Mutations in an antibody Fv against a thioesterase domain-containing protein

The target was a thioesterase domain-containing protein from Alphaproteobacteria: MKLGEFTLPISISFGHCDPAAIVFYPNYFRWFDRCFHTFLAERAGGHKAICAQLGAKGIGLIDVKANFPSPAVEGDEMSLVLSIEKWSDKTLTLGYEGKVGDRVVVSGSEIRGLFIQKDGRMRAGEMAPLRALLDPLP

The starting Fv, with its heavy chain (HC) and light chain (LC) each numbered sequentially, was: VH: QVQLQESGAGLVKPSETLSLTCGVAGGSIGYHSYSWIRQPPGKGLEWIGEIFYDGTSNYNPSLKSRVTISVDTSKSQFSLKLSSVTAADTAVYYCARGDLPNFDVFYLDYWGQGTLVTVSS VL: DIQMTQSPSILSASVGDRVTITCRASQSVSKYLAWYQQKPGKAPTLVIYDASNLQSGVPSRFSGTESGTEFTLTISSLQPDDFATYYCQQVNKAPLTFGQGTKLEIK

Here is the predicted structure of the unmutated complex.
């Protein structure tokens, strides 16, 4: 198992596609989010348990980007790979690459924050405790 | 680019409820703060309150009994209701979105154009 | 509640002048202090966040400093576009109070 990397297999169905018979692009962002939450479940007990342990309200999306180099269609089997690209003091940067065979159908990134309540206000928390759960040093 | 636009009735009768909606274009409702601020004509800015994506809200204590802020993430909108209005509630009302420029606390970096609401018989 | 007291209320100045506006908090707000510029009939715009950080697109003649509970906004060489009303706001603790404003007028 490679630390800081996770793969989610996705079977693309008719309902994922738009009238042009290719994947309707918002589904890729839904799959990024599902991939991240599945990764959290596999490594550290899931989003709810992690937030309870860390006293956080959420591990929330600050920014997201995607490119769609080629289309995917009904019947395709996409391998969506999540990689931890960067830890900063208050952010986590995730990379995503989705392939059908050797063909890249989506690439993207997310920046996520750990949102805590302090002094009655929502604010960004430190990433070190989350890093210790998801990407510990050997 | 994120753009905010206030909408709602510009004239409200005393004792009724002032109701405004802020549309957020060029971005989704996400992990941001969403605020209402008002400015009586010729006067300074008064913070009304804020709401976060999870419904957590903070209100100015001077208005707390009369104010409700809500957010609708599916419509990229948030709203203000201020009940039992008087002439003292006549003001330009601004909506604003807070961002995390240093990934620490929210600052109000995107403001709507403002809408005048007059409370008059 | 944290009170924010601005001074002066009105400041008359000429193009090219160096001007300073002061905002004092009634208790510690850490660095969590914003400065806004507002022109007549327009919404406020963020100039400074975290007491001293310039918002993107703001000219470098603007600067902010802090000392304890006292915060300053300085314009090093006043330009015609800078005549406006300025507000500070603390964002450390709700309610997120504004100062009463400083109107910067052409002399």
């Amino acid at each position: 198992m490679k630390l800081g990397e996770f793969t989610l297999p996705i079977s693309i169905s008719f309902g994922h596609c738009d009238p042009a018979a290719i994947v309707f692009y918002p589904n890729y962002f839904r799959w990024f989010d599902r991939c991240f939450h599945t990764f959290l479940a596999e490594r550290a007990g899931g989003h709810k348990a992690i937030c309870a342990q860390l006293g956080a309200k959420g591990i929330g999306l600050i920014d997201v980007k995607a490119n769609f180099p080629s289309p995917a269609v009904e019947g395709d089997e996409m391998s969506l790979v999540l990689s931890i690209e960067k830890w900063s003091d208050k952010t986590l940067t995730l990379g995503y690459e989705g392939k059908v065979g050797d063909r890249v159908v989506v690439s993207g990134s997310e920046i996520r924050g750990l949102f805590i309540q302090k002094d009655g206000r929502m604010r960004a928390g430190e990433m070190a405790p989350l890093r210790a759960l998801l990407d510990p040093l050997p | 680019q994120v753009q905010l636009q206030e909408s709602g009735a510009g004239l409200v009768k005393p004792s009724e409820t002032l109701s405004l909606t802020c549309g957020v274009a060029g971005g989704s409702i996400g992990y941001h703060s969403y605020s209402w601020i008002r400015q009586p004509p010729g006067k300074g800015l008064e913070w009304i309150g804020e709401i976060f994506y999870d419904g957590t809200s903070n209100y100015n204590p001077s208005l707390k009994s009369r104010v409700t802020i809500s957010v609708d993430t599916s419509k990229s909108q948030f709203s203000l209701k201020l009940s039992s209005v008087t002439a003292a509630d006549t003001a330009v009302y601004y909506c604003a979105r807070g961002d995390l420029p240093n990934f620490d606390v929210f600052y109000l970096d995107y403001w709507g154009q403002g809408t005048l609401v007059t409370v008059s018989s | 509640d944290i009170q924010m007291t601005q001074s002066p209320s009105i400041l008359s100045a000429s193009v090219g002048d160096r001007v300073t506006i002061t905002c004092r908090a009634s208790q510690s707000v850490s660095k969590y202090l914003a400065w806004y510029q507002q022109k007549p009939g327009k919404a406020p715009t963020l100039v400074i966040y975290d007491a001293s950080n310039l918002q993107s697109g703001v000219p470098s003649r603007f600067s902010g400093t802090e000392s304890g509970t006292e915060f300053t906004l300085t314009i090093s060489s006043l330009q015609p576009d800078d005549f406006a009303t300025y507000y500070c706001q603390q964002v450390n603790k709700a309610p997120l109070t504004f100062g009463q404003g400083t109107k910067l007028e052409i002399k």

All structures were computed models of the target with its binder, and all outcomes were predicted from them rather than measured.

The first variant paired HC Phe106Val with LC Tyr32Trp, and predicted affinity fell sharply against the starting design, which stayed the template (the best design so far). HC Phe106 had rested against target Phe115 and Met122, while LC Tyr32 had lain against target Arg123 and hydrogen-bonded to it. The variant could not be placed reliably on the target. Valine may have been too short, or tryptophan a poor substitute for the hydrogen-bonding tyrosine, but the two effects could not be separated.

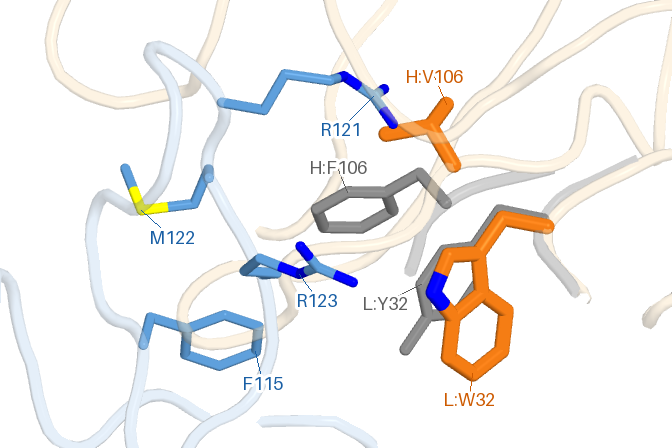
HC Phe106Val and LC Tyr32Trp overlaid on the template's pose, with old side chains gray, new ones orange and target Phe115, Arg121, Met122 and Arg123 blue. Dashes in these pictures mark polar contacts in a single prediction; only those that persist from model to model count as bonds in the text.

HC Glu50Arg, in CDR-H2, was computed to be highly unfavorable. The glutamate had formed a salt bridge with target Arg121, and the variant had no dependable binding pose. Reversing the charge probably replaced an attraction with repulsion between two arginines.

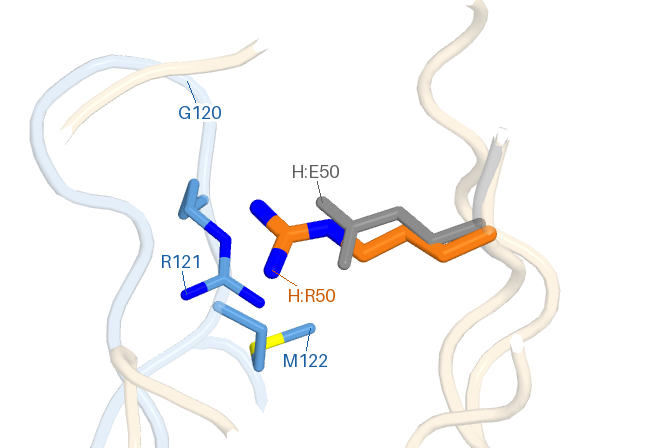
HC Glu50Arg overlaid on the template's pose, beside target Gly120, Arg121 and Met122.

HC Asp54Glu, also in CDR-H2, was predicted to boost binding, and the variant became the template. The mutation kept the negative charge and lengthened the side chain by one methylene group. Both residues only grazed target Lys57 and Met122, so the contacts did not explain the gain.

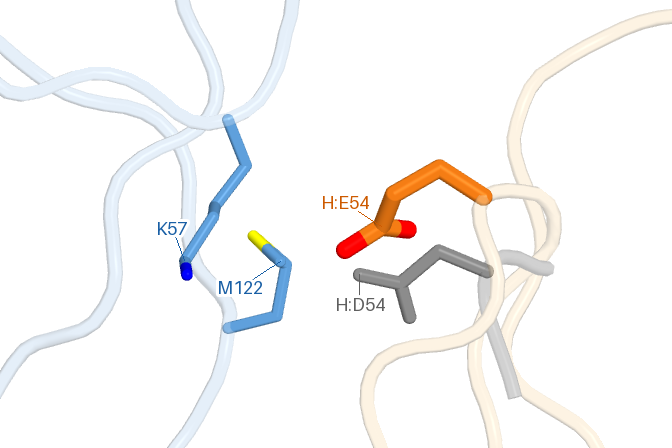
HC Asp54Glu near target Lys57 and Met122.

With HC Gly30Val and HC Phe52Leu together, predicted affinity fell steeply. HC Gly30 in CDR-H1 had just brushed target Leu61, and HC Phe52 in CDR-H2 had leaned on target Met122. No trustworthy complex emerged for the variant. Aromatic rings pair well with methionine, so losing the ring may have been costly, although a branched valine could also have strained the loop where glycine had been.

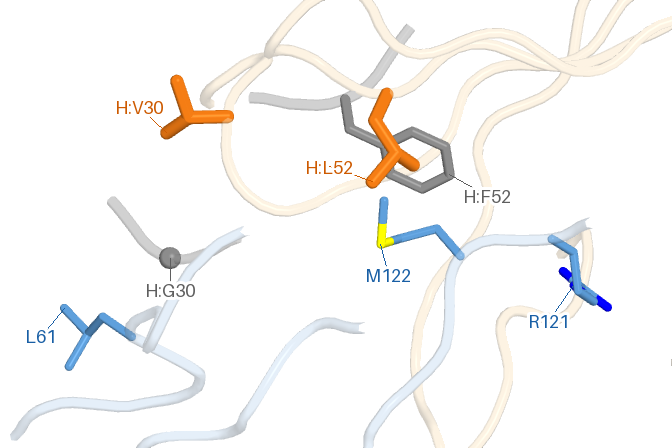
HC Gly30Val and HC Phe52Leu with target Leu61, Arg121 and Met122.

The combination of HC Tyr31Ser and LC Lys93Ser was computed to be favorable, and both mutations entered the template. HC Tyr31 in CDR-H1 had touched target Gly60 and Phe115 and shared a main-chain hydrogen bond with target Leu61. Serine gave up the Gly60 contact, kept the others and added a hydrogen bond to the Leu61 backbone, a job suited to its short hydroxyl side chain. In CDR-L3, LC Ser93 sat against target Asp119 as the lysine had, and elsewhere HC Glu54 settled onto target Met122. The added hydrogen bond was a plausible source of the gain, but neither mutation was tested alone.

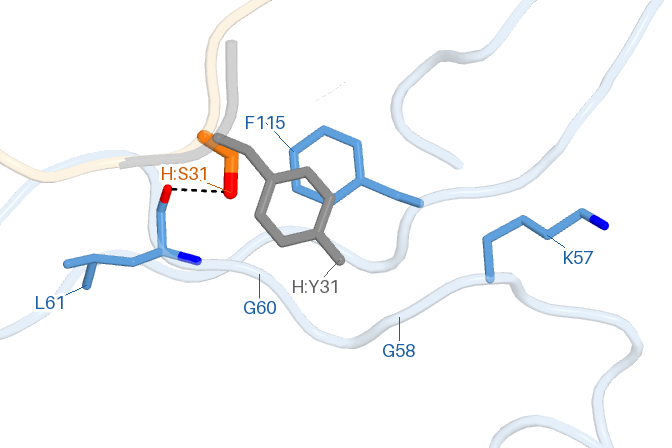
HC Tyr31Ser among target Lys57, Gly58, Gly60, Leu61 and Phe115.

HC Phe103Trp with LC Ser93His was predicted to diminish binding greatly. The larger side chains kept their predecessors' partners: target Ile62 and Thr91 for HC Trp103 in CDR-H3, and target Asp119 for LC His93. The losses appeared at target Arg123, which gave up its salt bridge with HC Asp104 and both its hydrogen bond and its packing with LC Tyr32, gaining only a hydrogen bond to the backbone of LC Asn92. Extra bulk at either site may have shifted the loops around this arginine.

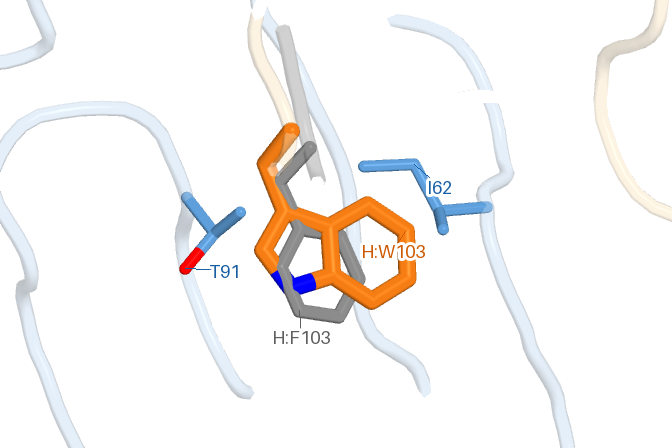
HC Phe103Trp next to target Ile62 and Thr91.

HC Asp109Leu was tried at the base of CDR-H3, and predicted affinity rose, making this variant the template. Neither residue had a lasting contact with the target, and the only change elsewhere was that HC Ile29 came away from target Val64. The contacts therefore offered no explanation, though removing the charge might have altered how the loop sat.

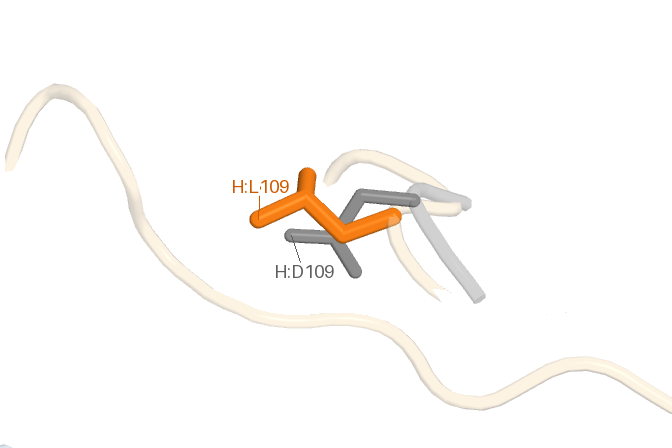
HC Asp109Leu, with no target residue close enough to be drawn.

LC Asn92Lys, in CDR-L3, left predicted affinity about the same and was not kept. The asparagine had skimmed target Lys118, Asp119, Arg121 and Arg123, whereas the lysine lay against Asp119. Despite their opposite charges, no salt bridge appeared.

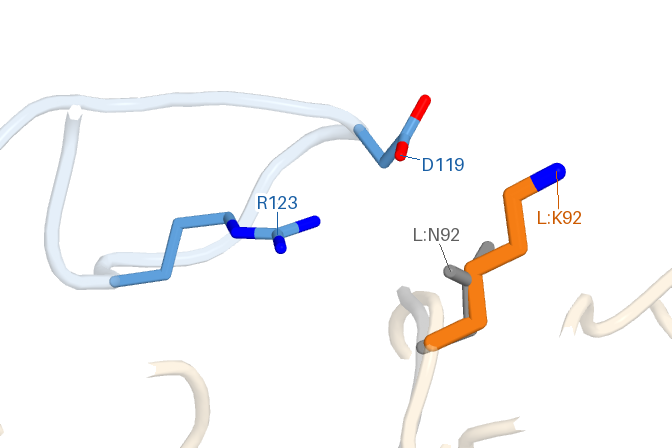
LC Asn92Lys near target Asp119 and Arg123.

Combining HC Ser57Thr with LC Asn92Lys was computed to be roughly neutral, so the template stood. HC position 57, in CDR-H2, did not engage the target steadily with either side chain, and this time LC Lys92 made only glancing contact with target Asp119 and Arg121. HC Ser31 picked up a contact with target Gly60, to no evident benefit.

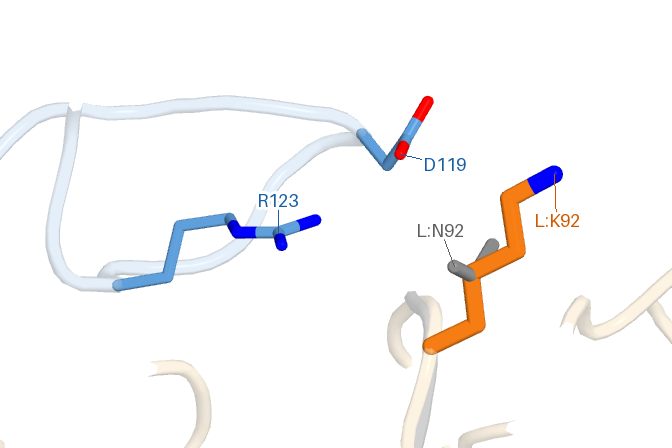
LC Asn92Lys in the paired variant, with target Asp119 and Arg123.

HC Glu50Arg was tried on the updated template and was predicted to diminish binding severely. Here the glutamate had both packed against target Arg121 and formed the salt bridge, and again the variant could not be positioned with confidence. The same result in two backgrounds supported the inference that this charge pair anchored the interface.

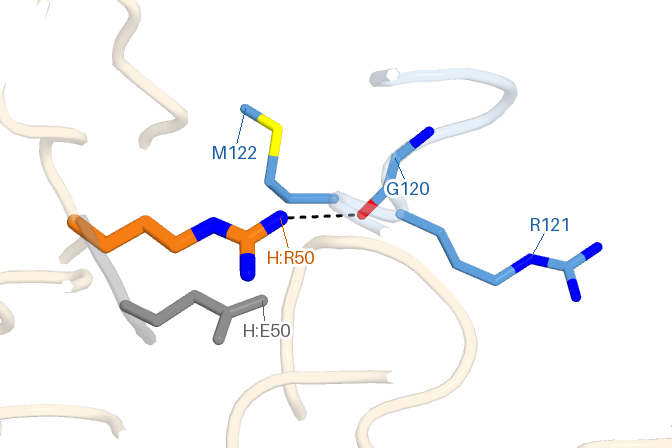
HC Glu50Arg with target Gly120, Arg121 and Met122.

HC Ser57Thr alone made no appreciable difference to predicted binding and was not adopted. Threonine, like serine, found no stable partner on the target, and HC Ser31 again met target Gly60. The extra methyl group seemed to be tolerated because it lay outside the contact surface.

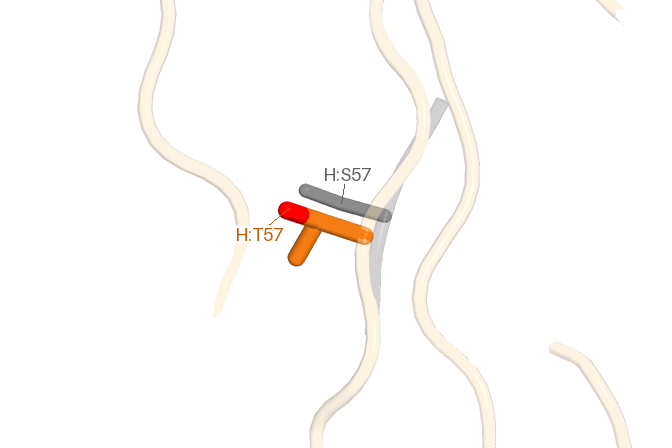
HC Ser57Thr, with no target residue within drawing range.

With HC Pro101Leu in CDR-H3, predicted affinity held about level, and the template kept its proline. Neither side chain touched the target consistently. Nearby, HC Leu100 gained a contact with target Ala124 while HC Phe103 lost its contact with target Ile111, changes that may have offset each other.

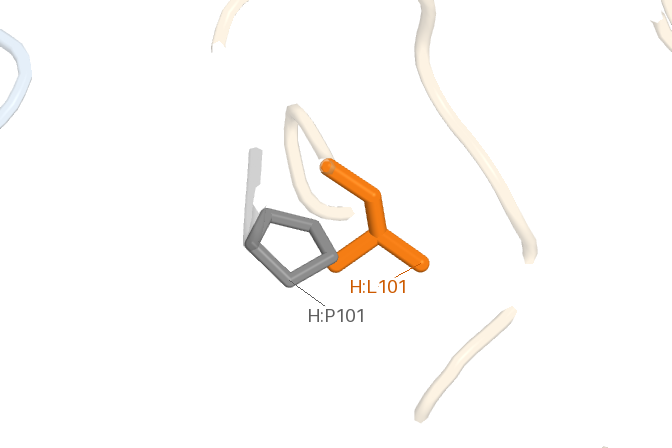
HC Pro101Leu, with no target residue near enough to show.

HC Gly30Ala together with LC Ser93Thr was computed to be about neutral, and neither was carried forward. The alanine nestled against target Leu61 and Ile62, where glycine had hardly reached Leu61, and HC Ile29 regained target Val64. LC Thr93, however, had less contact with target Asp119 than serine had. There was apparently room for a methyl group at HC position 30, but the pair brought no net gain.

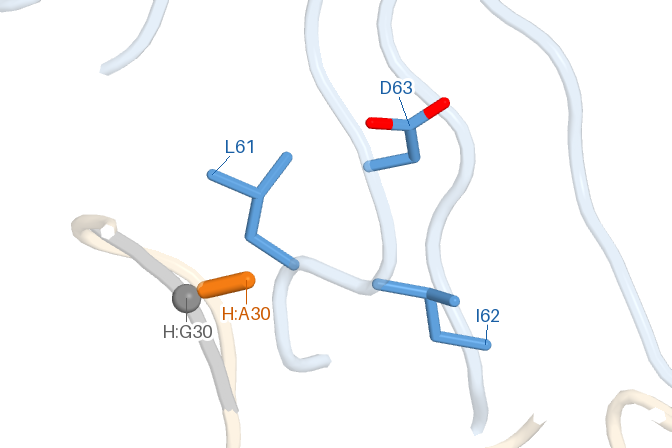
HC Gly30Ala beside target Leu61, Ile62 and Asp63.

The neighboring CDR-H2 mutations HC Phe52Met and HC Tyr53Val were predicted to diminish binding. HC Met52 still reached target Met122, but HC Val53 lost the contact that tyrosine had made with target Phe115, and HC Glu54 slipped off Met122. Removing both rings probably left this hydrophobic patch less well covered, though each mutation's share was unknown.

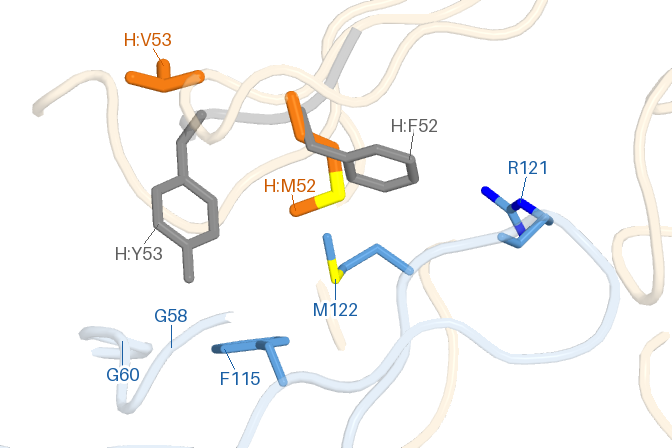
HC Phe52Met and HC Tyr53Val with target Gly58, Gly60, Phe115, Arg121 and Met122.

HC Phe106Gln, in CDR-H3, was computed to be unfavorable. The residue's backbone hydrogen bond to target Arg121 survived, but its packing against target Phe115 and Met122 disappeared. Packing was also lost between HC Glu50 and target Arg121, HC Phe103 and target Ile111, and HC Val105 and target Arg123. A new contact from HC Ser31 to target Gly60 and a hydrogen bond from LC Asn92 to target Arg123 did not compensate. A polar amide appeared to be a poor replacement for a ring that both covered a nonpolar surface and supported its neighbors.

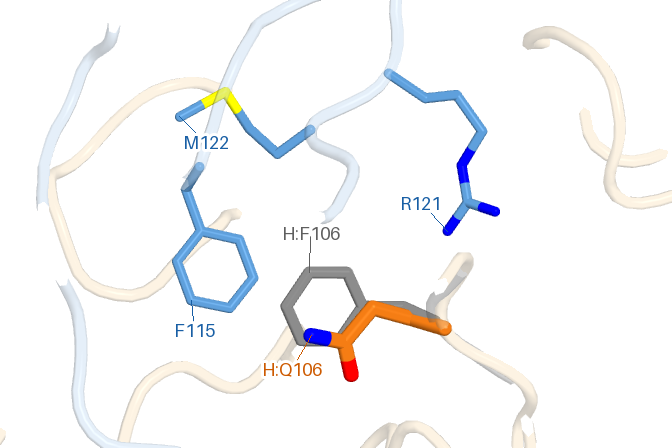
HC Phe106Gln with target Phe115, Arg121 and Met122.

HC Glu54Asp, a return to the starting residue, left predicted affinity essentially unchanged, and the template retained glutamate. The shorter aspartate only brushed target Lys57 and Met122, while HC Tyr53 took up packing against Met122. The earlier advantage of glutamate may thus have depended on the surrounding sequence.

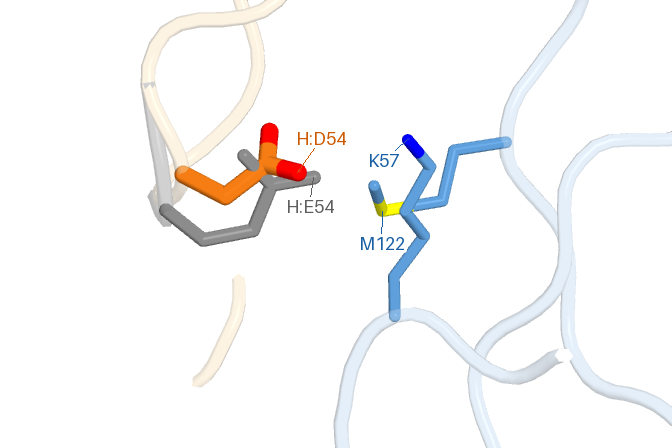
HC Glu54Asp near target Lys57 and Met122.

The best design overall carried HC Tyr31Ser, HC Asp54Glu, HC Asp109Leu and LC Lys93Ser. Its interface was modeled with confidence, and its predicted binding was far better than that of the starting design.

Its sequence was: VH: QVQLQESGAGLVKPSETLSLTCGVAGGSIGSHSYSWIRQPPGKGLEWIGEIFYEGTSNYNPSLKSRVTISVDTSKSQFSLKLSSVTAADTAVYYCARGDLPNFDVFYLLYWGQGTLVTVSS VL: DIQMTQSPSILSASVGDRVTITCRASQSVSKYLAWYQQKPGKAPTLVIYDASNLQSGVPSRFSGTESGTEFTLTISSLQPDDFATYYCQQVNSAPLTFGQGTKLEIK

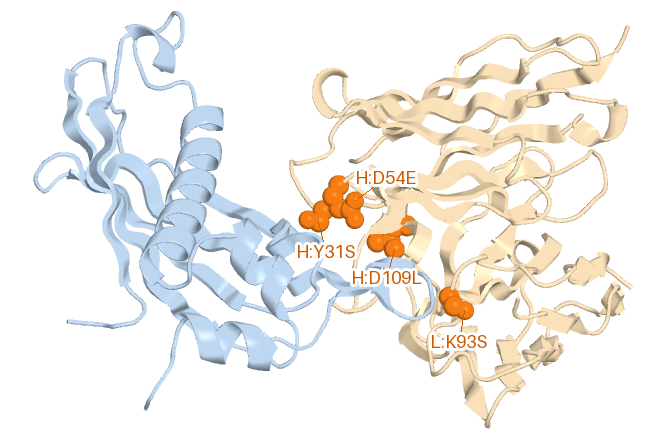
The whole final complex, with the target pale blue, the binder pale orange and the side chains that differ from the start as orange spheres.

Overall, the predictions favored a binder that covered the target's hydrophobic residues and paired its basic ones with acids. Aromatic rings at HC positions 52, 53 and 106, helped by HC Leu100, covered target Phe115 and Met122, while HC Phe103 met target Ile62, Thr91 and Ile111. HC Glu50 paired with target Arg121, and HC Asp104, which was never varied, paired with target Lys90 and Arg123, the latter also held by LC Tyr32. Serines at HC 31 and LC 93 were favored as a pair, and leucine at HC 109 was favored without any steady target contact. Either acid served at HC 54 in the final background. The predictions argued most clearly against a positive charge at HC 50 and against trading the ring at HC 106 for a polar side chain. On the evidence of paired mutations only, they also discouraged removing the CDR-H2 rings or adding bulk that disturbed the contacts around target Arg123.